Researcher: The target is a bacterial thioredoxin-like fold domain-containing protein: MPKRLNADKRESDPVGLPLLQVYVARHCPNCEEARRLARLADSLFPTLTVHVIDLDESSADGVDVFAVPTYVLNGRVCFLGNPSEEELWERLGRLVESSAKMR

The starting antibody Fv, with heavy (H:) and light (L:) chains each numbered sequentially, is: VH: QVQLEQSGAEVKKPGSSVKVSCKASGPITRYDIASWVRQAPGQGLEWMGRILPLFGIPNYAQKFQGRVTFTADKSTATSYMELRSLKSEDTAVYYCARSNVRNKGLAMDVWGLGTTVTVSS VL: DIVMTQSPLSLPVIPGEPASISCRSSQSLLDSDGDNYLDWYLQKPGQSPQLLIYLASNRASGVPDRFSGSGSGTDFTLTISRVEAEDVGVYYCLQNFDKIQWTFGGGTKLEIK

Co-folded model of the target and the binder:
């Protein structure tokens, strides 16, 4: 099989690679804020992919999630519960900026 | 409401560069997006791209990739658009516009008065 | 790129009568939250563009209620219930659904007969 030299790394280009996953559930009082924060992040950072994952409607693939809301950034849990907007934006801004510089 | 003040008109020769400034009357927030839009004489509006001025993270429309640079100076609340390798078809009015993602989605609800750039062939 | 097609190109009207402007996109502008990422702008003669409608149907601050936006997905309409002389100008739709490539429609020139 010819190596797709950095093919997976090319899929991690800023256009589609930085990934925020926000895990939520239906009967979760803090999850309405989590959905709001996810929508704002999606609007603000055009190269960030944002997925809201409802544990009542789907299983958590590849990540052990046992509390909601939970924020997973590129496969790594970064927040248990809602961060402040400032904390979240700072973390996302750094990620998006560093992803752009790897090009 | 924030007001956007743009730099004055420019006359340029083909092959040169132009740098247009856009100063906001108020502080830049983490929610602000600064867009650049141009309009050639008698033509429609053309989106050139955007920058997150607080973070300095630009995103360029494909047509301008490689020719345009957006920057921002948060201490002066000023955004800049530099267009290089000018051609006569770059003659246009260049607008800056502002969106705030906490309000009105991505809509550009504040606009500068425009900067006329004339590239004489 | 998402292509935005406006019709008509020119729209002569008699003051006091209604006007409708169509905007069609080559792809759906409806996101998973039910918002349509479609704006309407007016450029009056000699002026900068100004926002009229955002997210397909919301009037911007200070915009008269004779302006309304409707539609979803790929088909959108701006309606002026009773045109006034000050409404003269060029109307543009804009999609900002594609986060990396926003696209204006070609414009519709509203004129008084």
């Amino acid at each position: 099989m010819p190596k797709r030299l950095n093919a997976d790394k090319r899929e991690s280009d800023p256009v589609g690679l930085p990934l925020l996953q926000v895990y939520v559930a239906r009967h979760c009082p803090n999850c309405e804020e989590a959905r709001r924060l996810a929508r704002l992040a999606d609007s603000l950072f055009p190269t960030l992919t944002v997925h809201v994952i409802d544990l009542d409607e789907s299983s958590a693939d590849g990540v052990d999630v046992f509390a909601v809301p939970t924020y997973v950034l590129n496969g790594r849990v970064c927040f248990l519960g809602n961060p402040s907007e400032e904390e979240l934006w700072e973390r996302l801004g750094r990620l998006v900026e560093s992803s752009a510089k790897m090009r | 409401q924030v007001q956007l003040e743009q730099s004055g008109a420019e006359v340029k020769k083909p092959g040169s560069s132009v740098k247009v400034s856009c100063k906001a009357s108020g502080p830049i927030t983490r929610y602000d997006i600064a867009s650049w839009v141009r309009q050639a004489p008698g033509q429609g509006l053309e989106w050139m791209g955007r920058i997150l001025p607080l973070f300095g993270i630009p995103n360029y429309a494909q047509k301008f990739q490689g020719r345009v640079t957006f920057t921002a100076d948060k201490s002066t609340a000023t955004s800049y658009m530099e267009l290089r390798s000018l051609k006569s078809e770059d003659t246009a009015v260049y607008y800056c516009a502002r969106s705030n993602v906490r309000n009105k989605g991505l809509a550009m609800d504040v606009w500068g008065l425009g900067t006329t750039v004339t590239v004489s062939s | 790129d998402i292509v935005m097609t406006q019709s008509p190109l020119s729209l002569p009207v008699i003051p006091g009568e209604p006007a409708s402007i169509s905007c069609r996109s080559s792809q759906s502008l409806l996101d998973s939250d039910g918002d349509n990422y479609l704006d309407w702008y007016l450029q009056k003669p000699g002026q900068s563009p100004q926002l009229l409608i955002y997210l397909a149907s919301n009037r911007a601050s200070g915009v008269p209620d004779r302006f309304s936006g409707s539609g979803s997905g790929t088909d959108f309409t701006l309606t002026i219930s009773r045109v006034e002389a000050e409404d003269v100008g060029v109307y543009y739709c804009l999609q900002n659904f594609d986060k990396i490539q926003w696209t204006f429609g070609g414009g519709t020139k509203l004129e008084i007969k």

Modeller: All structures and binding changes discussed here are computed predictions, not measurements.

Researcher: What does the first step, H:Arg30Lys in CDR-H1, do?

Modeller: It ranks about the same, so the starting design remains the incumbent. Both side chains lie against target Trp89, but lysine loses the salt bridge to target Glu86, suggesting that this charge pair adds little.

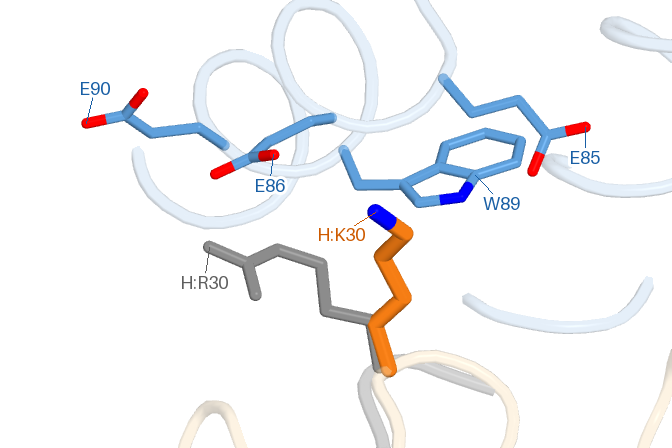
H:Arg30Lys, with the old side chain gray, the new one orange, and target Glu85, Glu86, Trp89 and Glu90 blue. Only one of the repeated predictions is pictured each time, with dashes for its possible hydrogen bonds; the text follows the consensus of the predictions, so the two can differ.

Researcher: And L:Lys99Val in CDR-L3?

Modeller: Predicted affinity falls, and lysine stays. It forms a salt bridge and a backbone hydrogen bond with target Asp42, and rests against target Pro46. Valine cannot be placed reliably, but its short, nonpolar side chain could supply neither polar interaction.

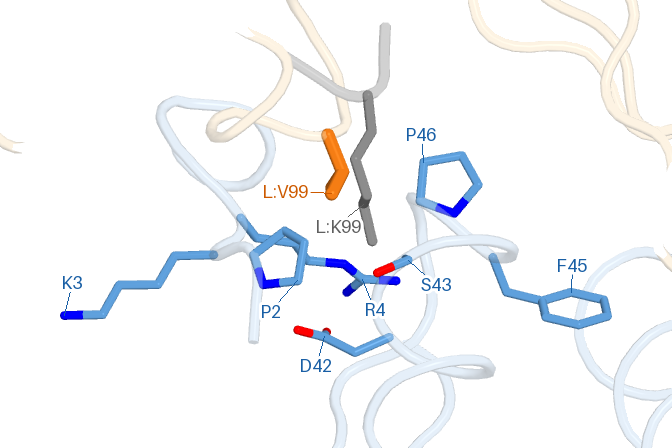
L:Lys99Val with target Asp42, Ser43, Phe45 and Pro46.

Researcher: How does L:Leu55Tyr in CDR-L2 fare?

Modeller: It ranks better and becomes the incumbent. Neither residue touches the target consistently. Elsewhere, H:Tyr31 gains contact with target Leu44, so the effect may be indirect.

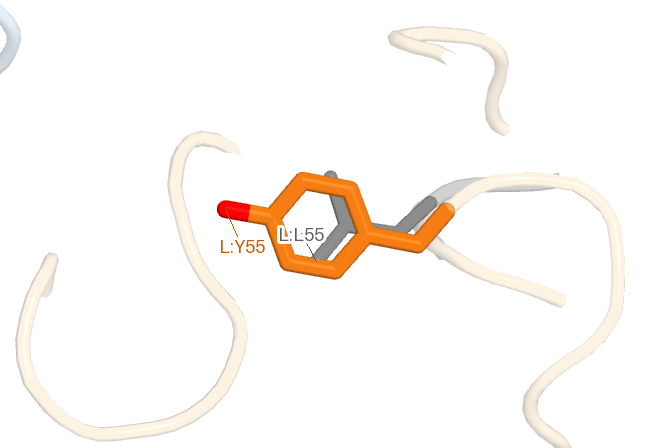
L:Leu55Tyr, with no target residue close enough to show.

Researcher: What about L:Phe97Asp in CDR-L3?

Modeller: This replacement is predicted to destabilize the complex and is dropped. Neither side chain holds a target contact. Exchanging an aromatic ring for a charge might disturb the loop, but the contacts give no explanation.

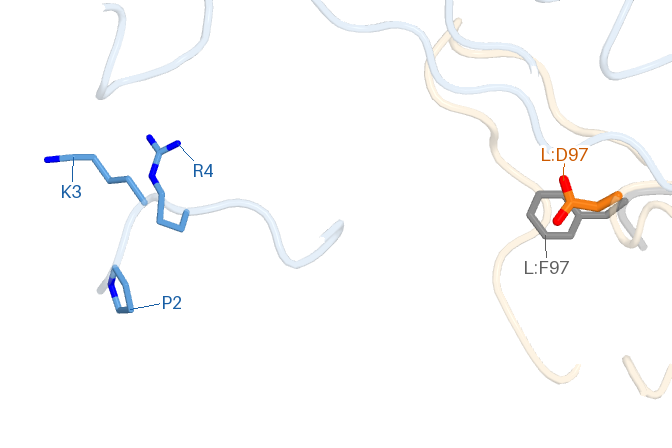
L:Phe97Asp with target Pro2, Lys3 and Arg4.

Researcher: In CDR-H3, what comes of H:Arg102Leu?

Modeller: Predicted affinity holds level, and the incumbent keeps arginine. Arginine pairs with target Glu85 but also sits near the positive target Arg36. Leucine gives up both attraction and repulsion and, along with H:Val101, meets target Leu40. These changes plausibly cancel.

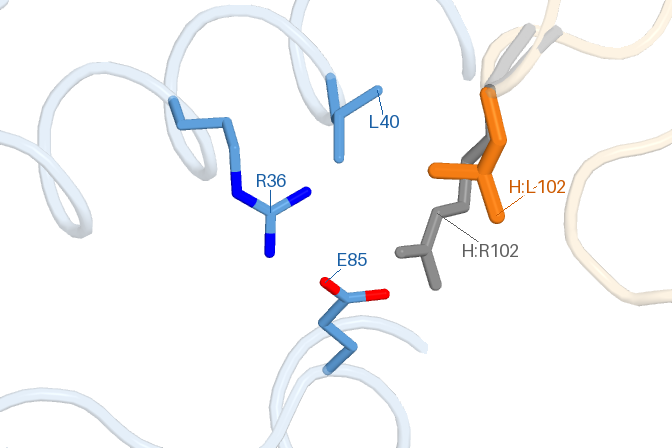
H:Arg102Leu with target Arg36, Leu40 and Glu85.

Researcher: And H:Leu52His in CDR-H2?

Modeller: The ranking is essentially unchanged, so leucine stays. Leucine covers target Leu44 and Phe45, whereas the more polar histidine reaches only Leu44. A new contact between H:Ile33 and target Leu44 may make up the difference.

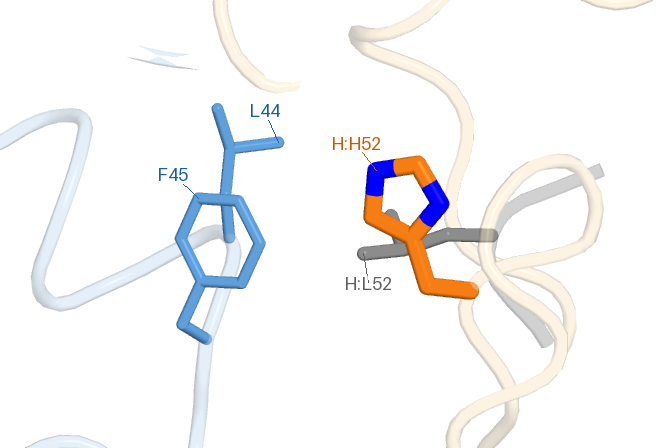
H:Leu52His with target Leu44 and Phe45.

Researcher: What happens with L:Asp98Gly in CDR-L3?

Modeller: Predicted affinity falls sharply, and aspartate is retained. Neither residue engages the target steadily, though H:Tyr31 loses its contact with target Leu44. Glycine's flexibility may loosen the loop that presents neighbouring L:Lys99, but the contacts alone do not explain so large a drop.

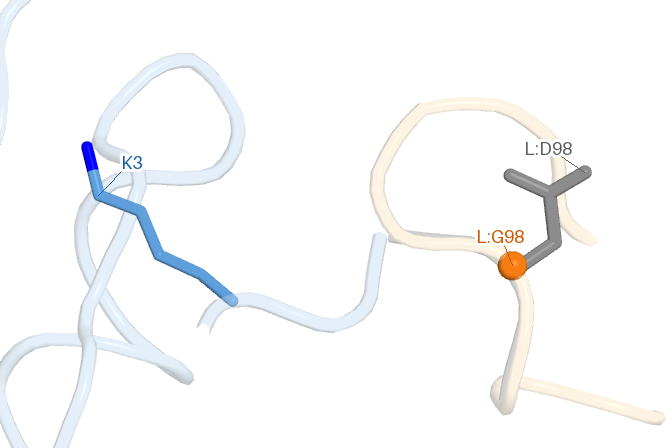
L:Asp98Gly with target Lys3.

Researcher: How does H:Leu54Phe in CDR-H2 compare?

Modeller: It is predicted to stabilize the complex and joins L:Tyr55 in the incumbent. The cause is unclear, since neither side chain has a lasting target contact. H:Tyr31 loses target Leu44 here too, so that contact is a poor guide to the outcome.

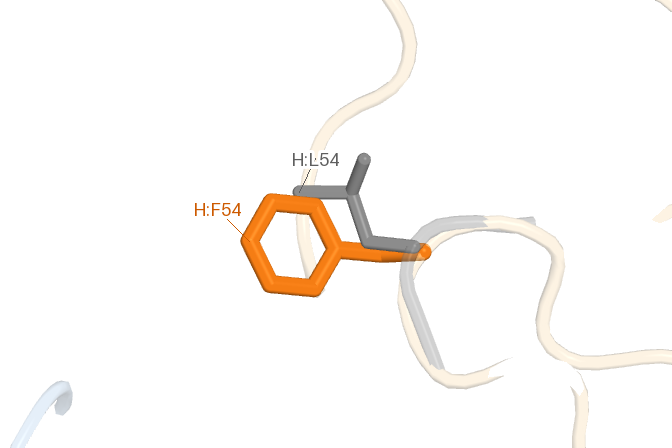
H:Leu54Phe, with no target residue near enough to appear.

Researcher: What does L:Ser32Ile do in CDR-L1?

Modeller: It ranks level with the incumbent and is not carried forward. Isoleucine lacks the hydroxyl of serine, and a hydrogen bond to the backbone of target Met1 disappears. H:Ile57 also parts from target Glu97. Neither contact seems to matter much here.

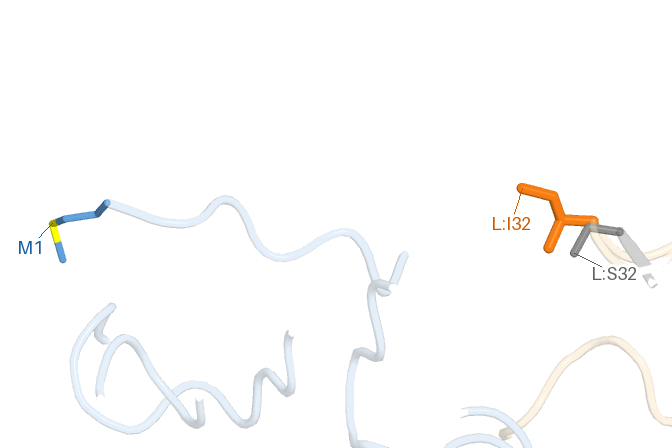
L:Ser32Ile with target Met1.

Researcher: And H:Arg50Leu in CDR-H2?

Modeller: That step ranks worse, so arginine remains. Both residues touch target Pro46, but only arginine donates hydrogen bonds to the backbone of target Ser43 and Leu44. These lie at the end of a helix, where carbonyls often lack partners, so losing the donor probably hurts. Elsewhere, H:Ile57 loses contacts while H:Arg30 and H:Phe55 gain some.

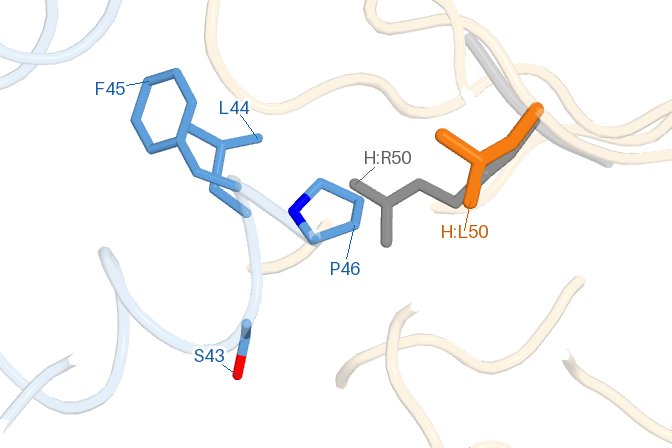
H:Arg50Leu with target Ser43, Leu44, Phe45 and Pro46.

Researcher: What about L:Tyr55Leu, which restores the original CDR-L2 residue?

Modeller: Predicted affinity falls, and tyrosine stays. Again neither residue contacts the target steadily. The drop comes even though H:Arg30 gains a salt bridge to target Glu90 and H:Phe55 reaches target Phe45. Tyrosine is thus preferred in both directions, for reasons the contacts do not reveal.

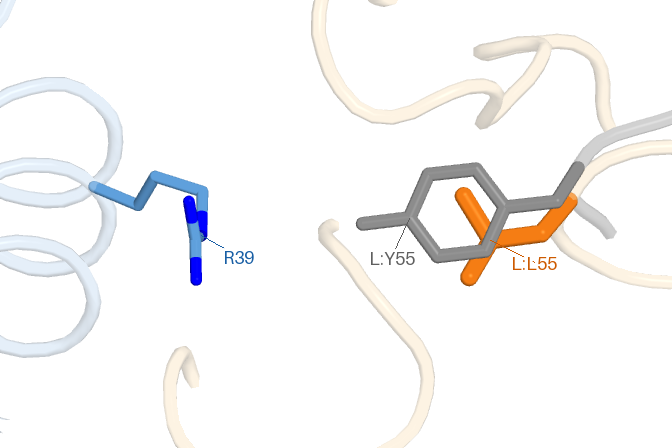
L:Tyr55Leu with target Arg39.

Researcher: How does H:Arg30Ser in CDR-H1 turn out?

Modeller: It is predicted to destabilize the complex and is set aside. In the incumbent, arginine lies along target Glu86 and Trp89, while serine only grazes target Leu44 and Trp89. It is probably too small to cover this surface. H:Ile57 and H:Val101 also lose some packing, although H:Phe55 gains target Phe45.

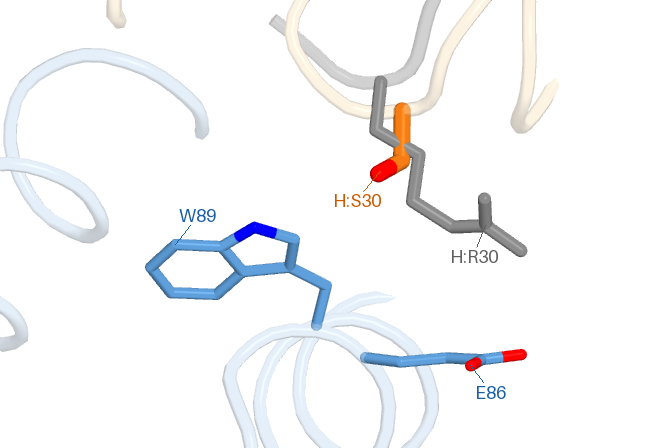
H:Arg30Ser with target Glu86 and Trp89.

Researcher: And H:Arg30Tyr at the same position?

Modeller: Predicted affinity rises, making this the incumbent. Tyrosine keeps the contacts with target Glu86 and Trp89 and adds packing and a hydrogen bond with target Glu90. H:Phe55 gains target Phe45 and Glu90, while H:Ile57 loses target Gly93. Taken with lysine and serine, this suggests that covering the helix matters more than positive charge.

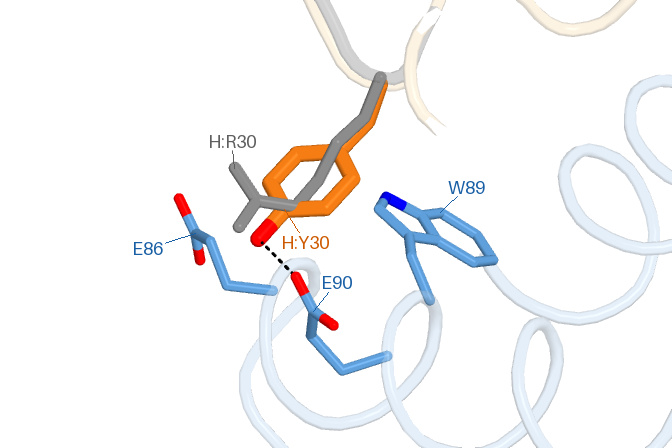
H:Arg30Tyr with target Glu86, Trp89 and Glu90.

Researcher: What follows from H:Val101Thr in CDR-H3?

Modeller: The design ranks far worse, so valine is kept. Valine nestles against target Ser43 and Leu44. Threonine has a similar shape but swaps a methyl for a hydroxyl, which may be costly to bury beside leucine. That remains tentative, because the variant has no dependable modelled arrangement.

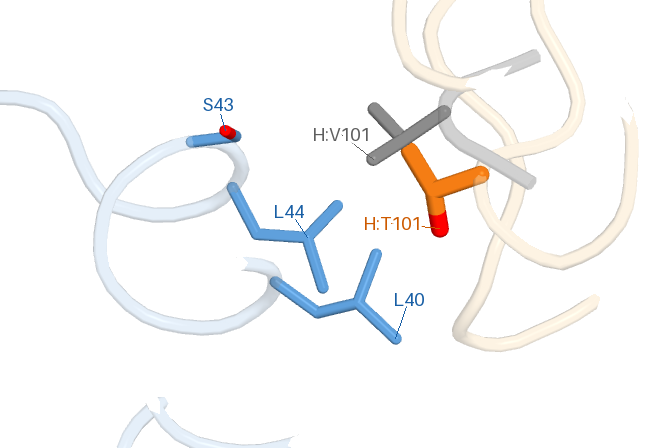
H:Val101Thr with target Leu40, Ser43 and Leu44.

Researcher: What does H:Arg102Leu in CDR-H3 do on this incumbent?

Modeller: Predicted affinity again shows no real change, and arginine stays. Leucine trades the salt bridge to target Glu85 and the proximity of target Arg36 for nonpolar contact with target Leu40. H:Ile57 regains target Gly93, with no evident net benefit.

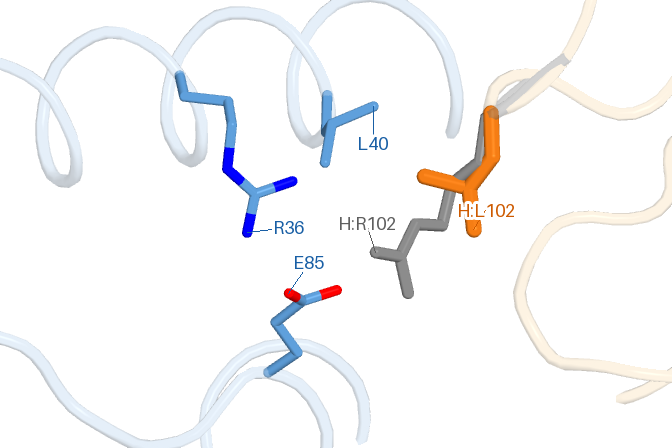
H:Arg102Leu beside target Arg36, Leu40 and Glu85.

Researcher: Which design is best overall?

Modeller: The one carrying L:Leu55Tyr, H:Leu54Phe and H:Arg30Tyr. It ranks far better than the start, and its interface is predicted with confidence. Its sequence is: VH: QVQLEQSGAEVKKPGSSVKVSCKASGPITYYDIASWVRQAPGQGLEWMGRILPFFGIPNYAQKFQGRVTFTADKSTATSYMELRSLKSEDTAVYYCARSNVRNKGLAMDVWGLGTTVTVSS VL: DIVMTQSPLSLPVIPGEPASISCRSSQSLLDSDGDNYLDWYLQKPGQSPQLLIYYASNRASGVPDRFSGSGSGTDFTLTISRVEAEDVGVYYCLQNFDKIQWTFGGGTKLEIK

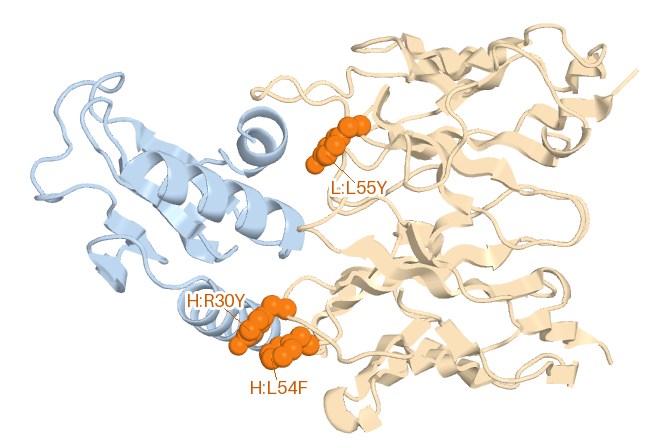
The whole final complex, with the target pale blue, the binder pale orange, and side chains that differ from the start as orange spheres.

Researcher: So what does this target want from a binder?

Modeller: The predictions favor nonpolar cover over target Leu44, Phe45 and Pro46, supplied by H:Val101, H:Leu52, H:Phe55, H:Ile57 and L:Ile100. On the helix bearing target Trp89, they favor a large side chain at H:30, with tyrosine the best of those tried, beside H:Tyr31, which hydrogen bonds to target Glu85 and Trp89.

They also favor long, positive hydrogen bond donors: H:Arg50 for the backbone of target Ser43 and Leu44, and L:Lys99 for target Asp42 and the following loop. L:Asp31, L:Asp33 and L:Asp35 form salt bridges with target Arg39, though no step tests them. L:Tyr55 and H:Phe54 are preferred to leucine despite lacking steady target contacts.

The replacements to avoid, by these predictions, are aliphatic residues at H:50 or L:99, a polar one at H:101, a small one at H:30, and L:Phe97Asp or L:Asp98Gly in CDR-L3. Leucine at H:102, histidine at H:52 and isoleucine at L:32 are tolerated but bring no predicted gain.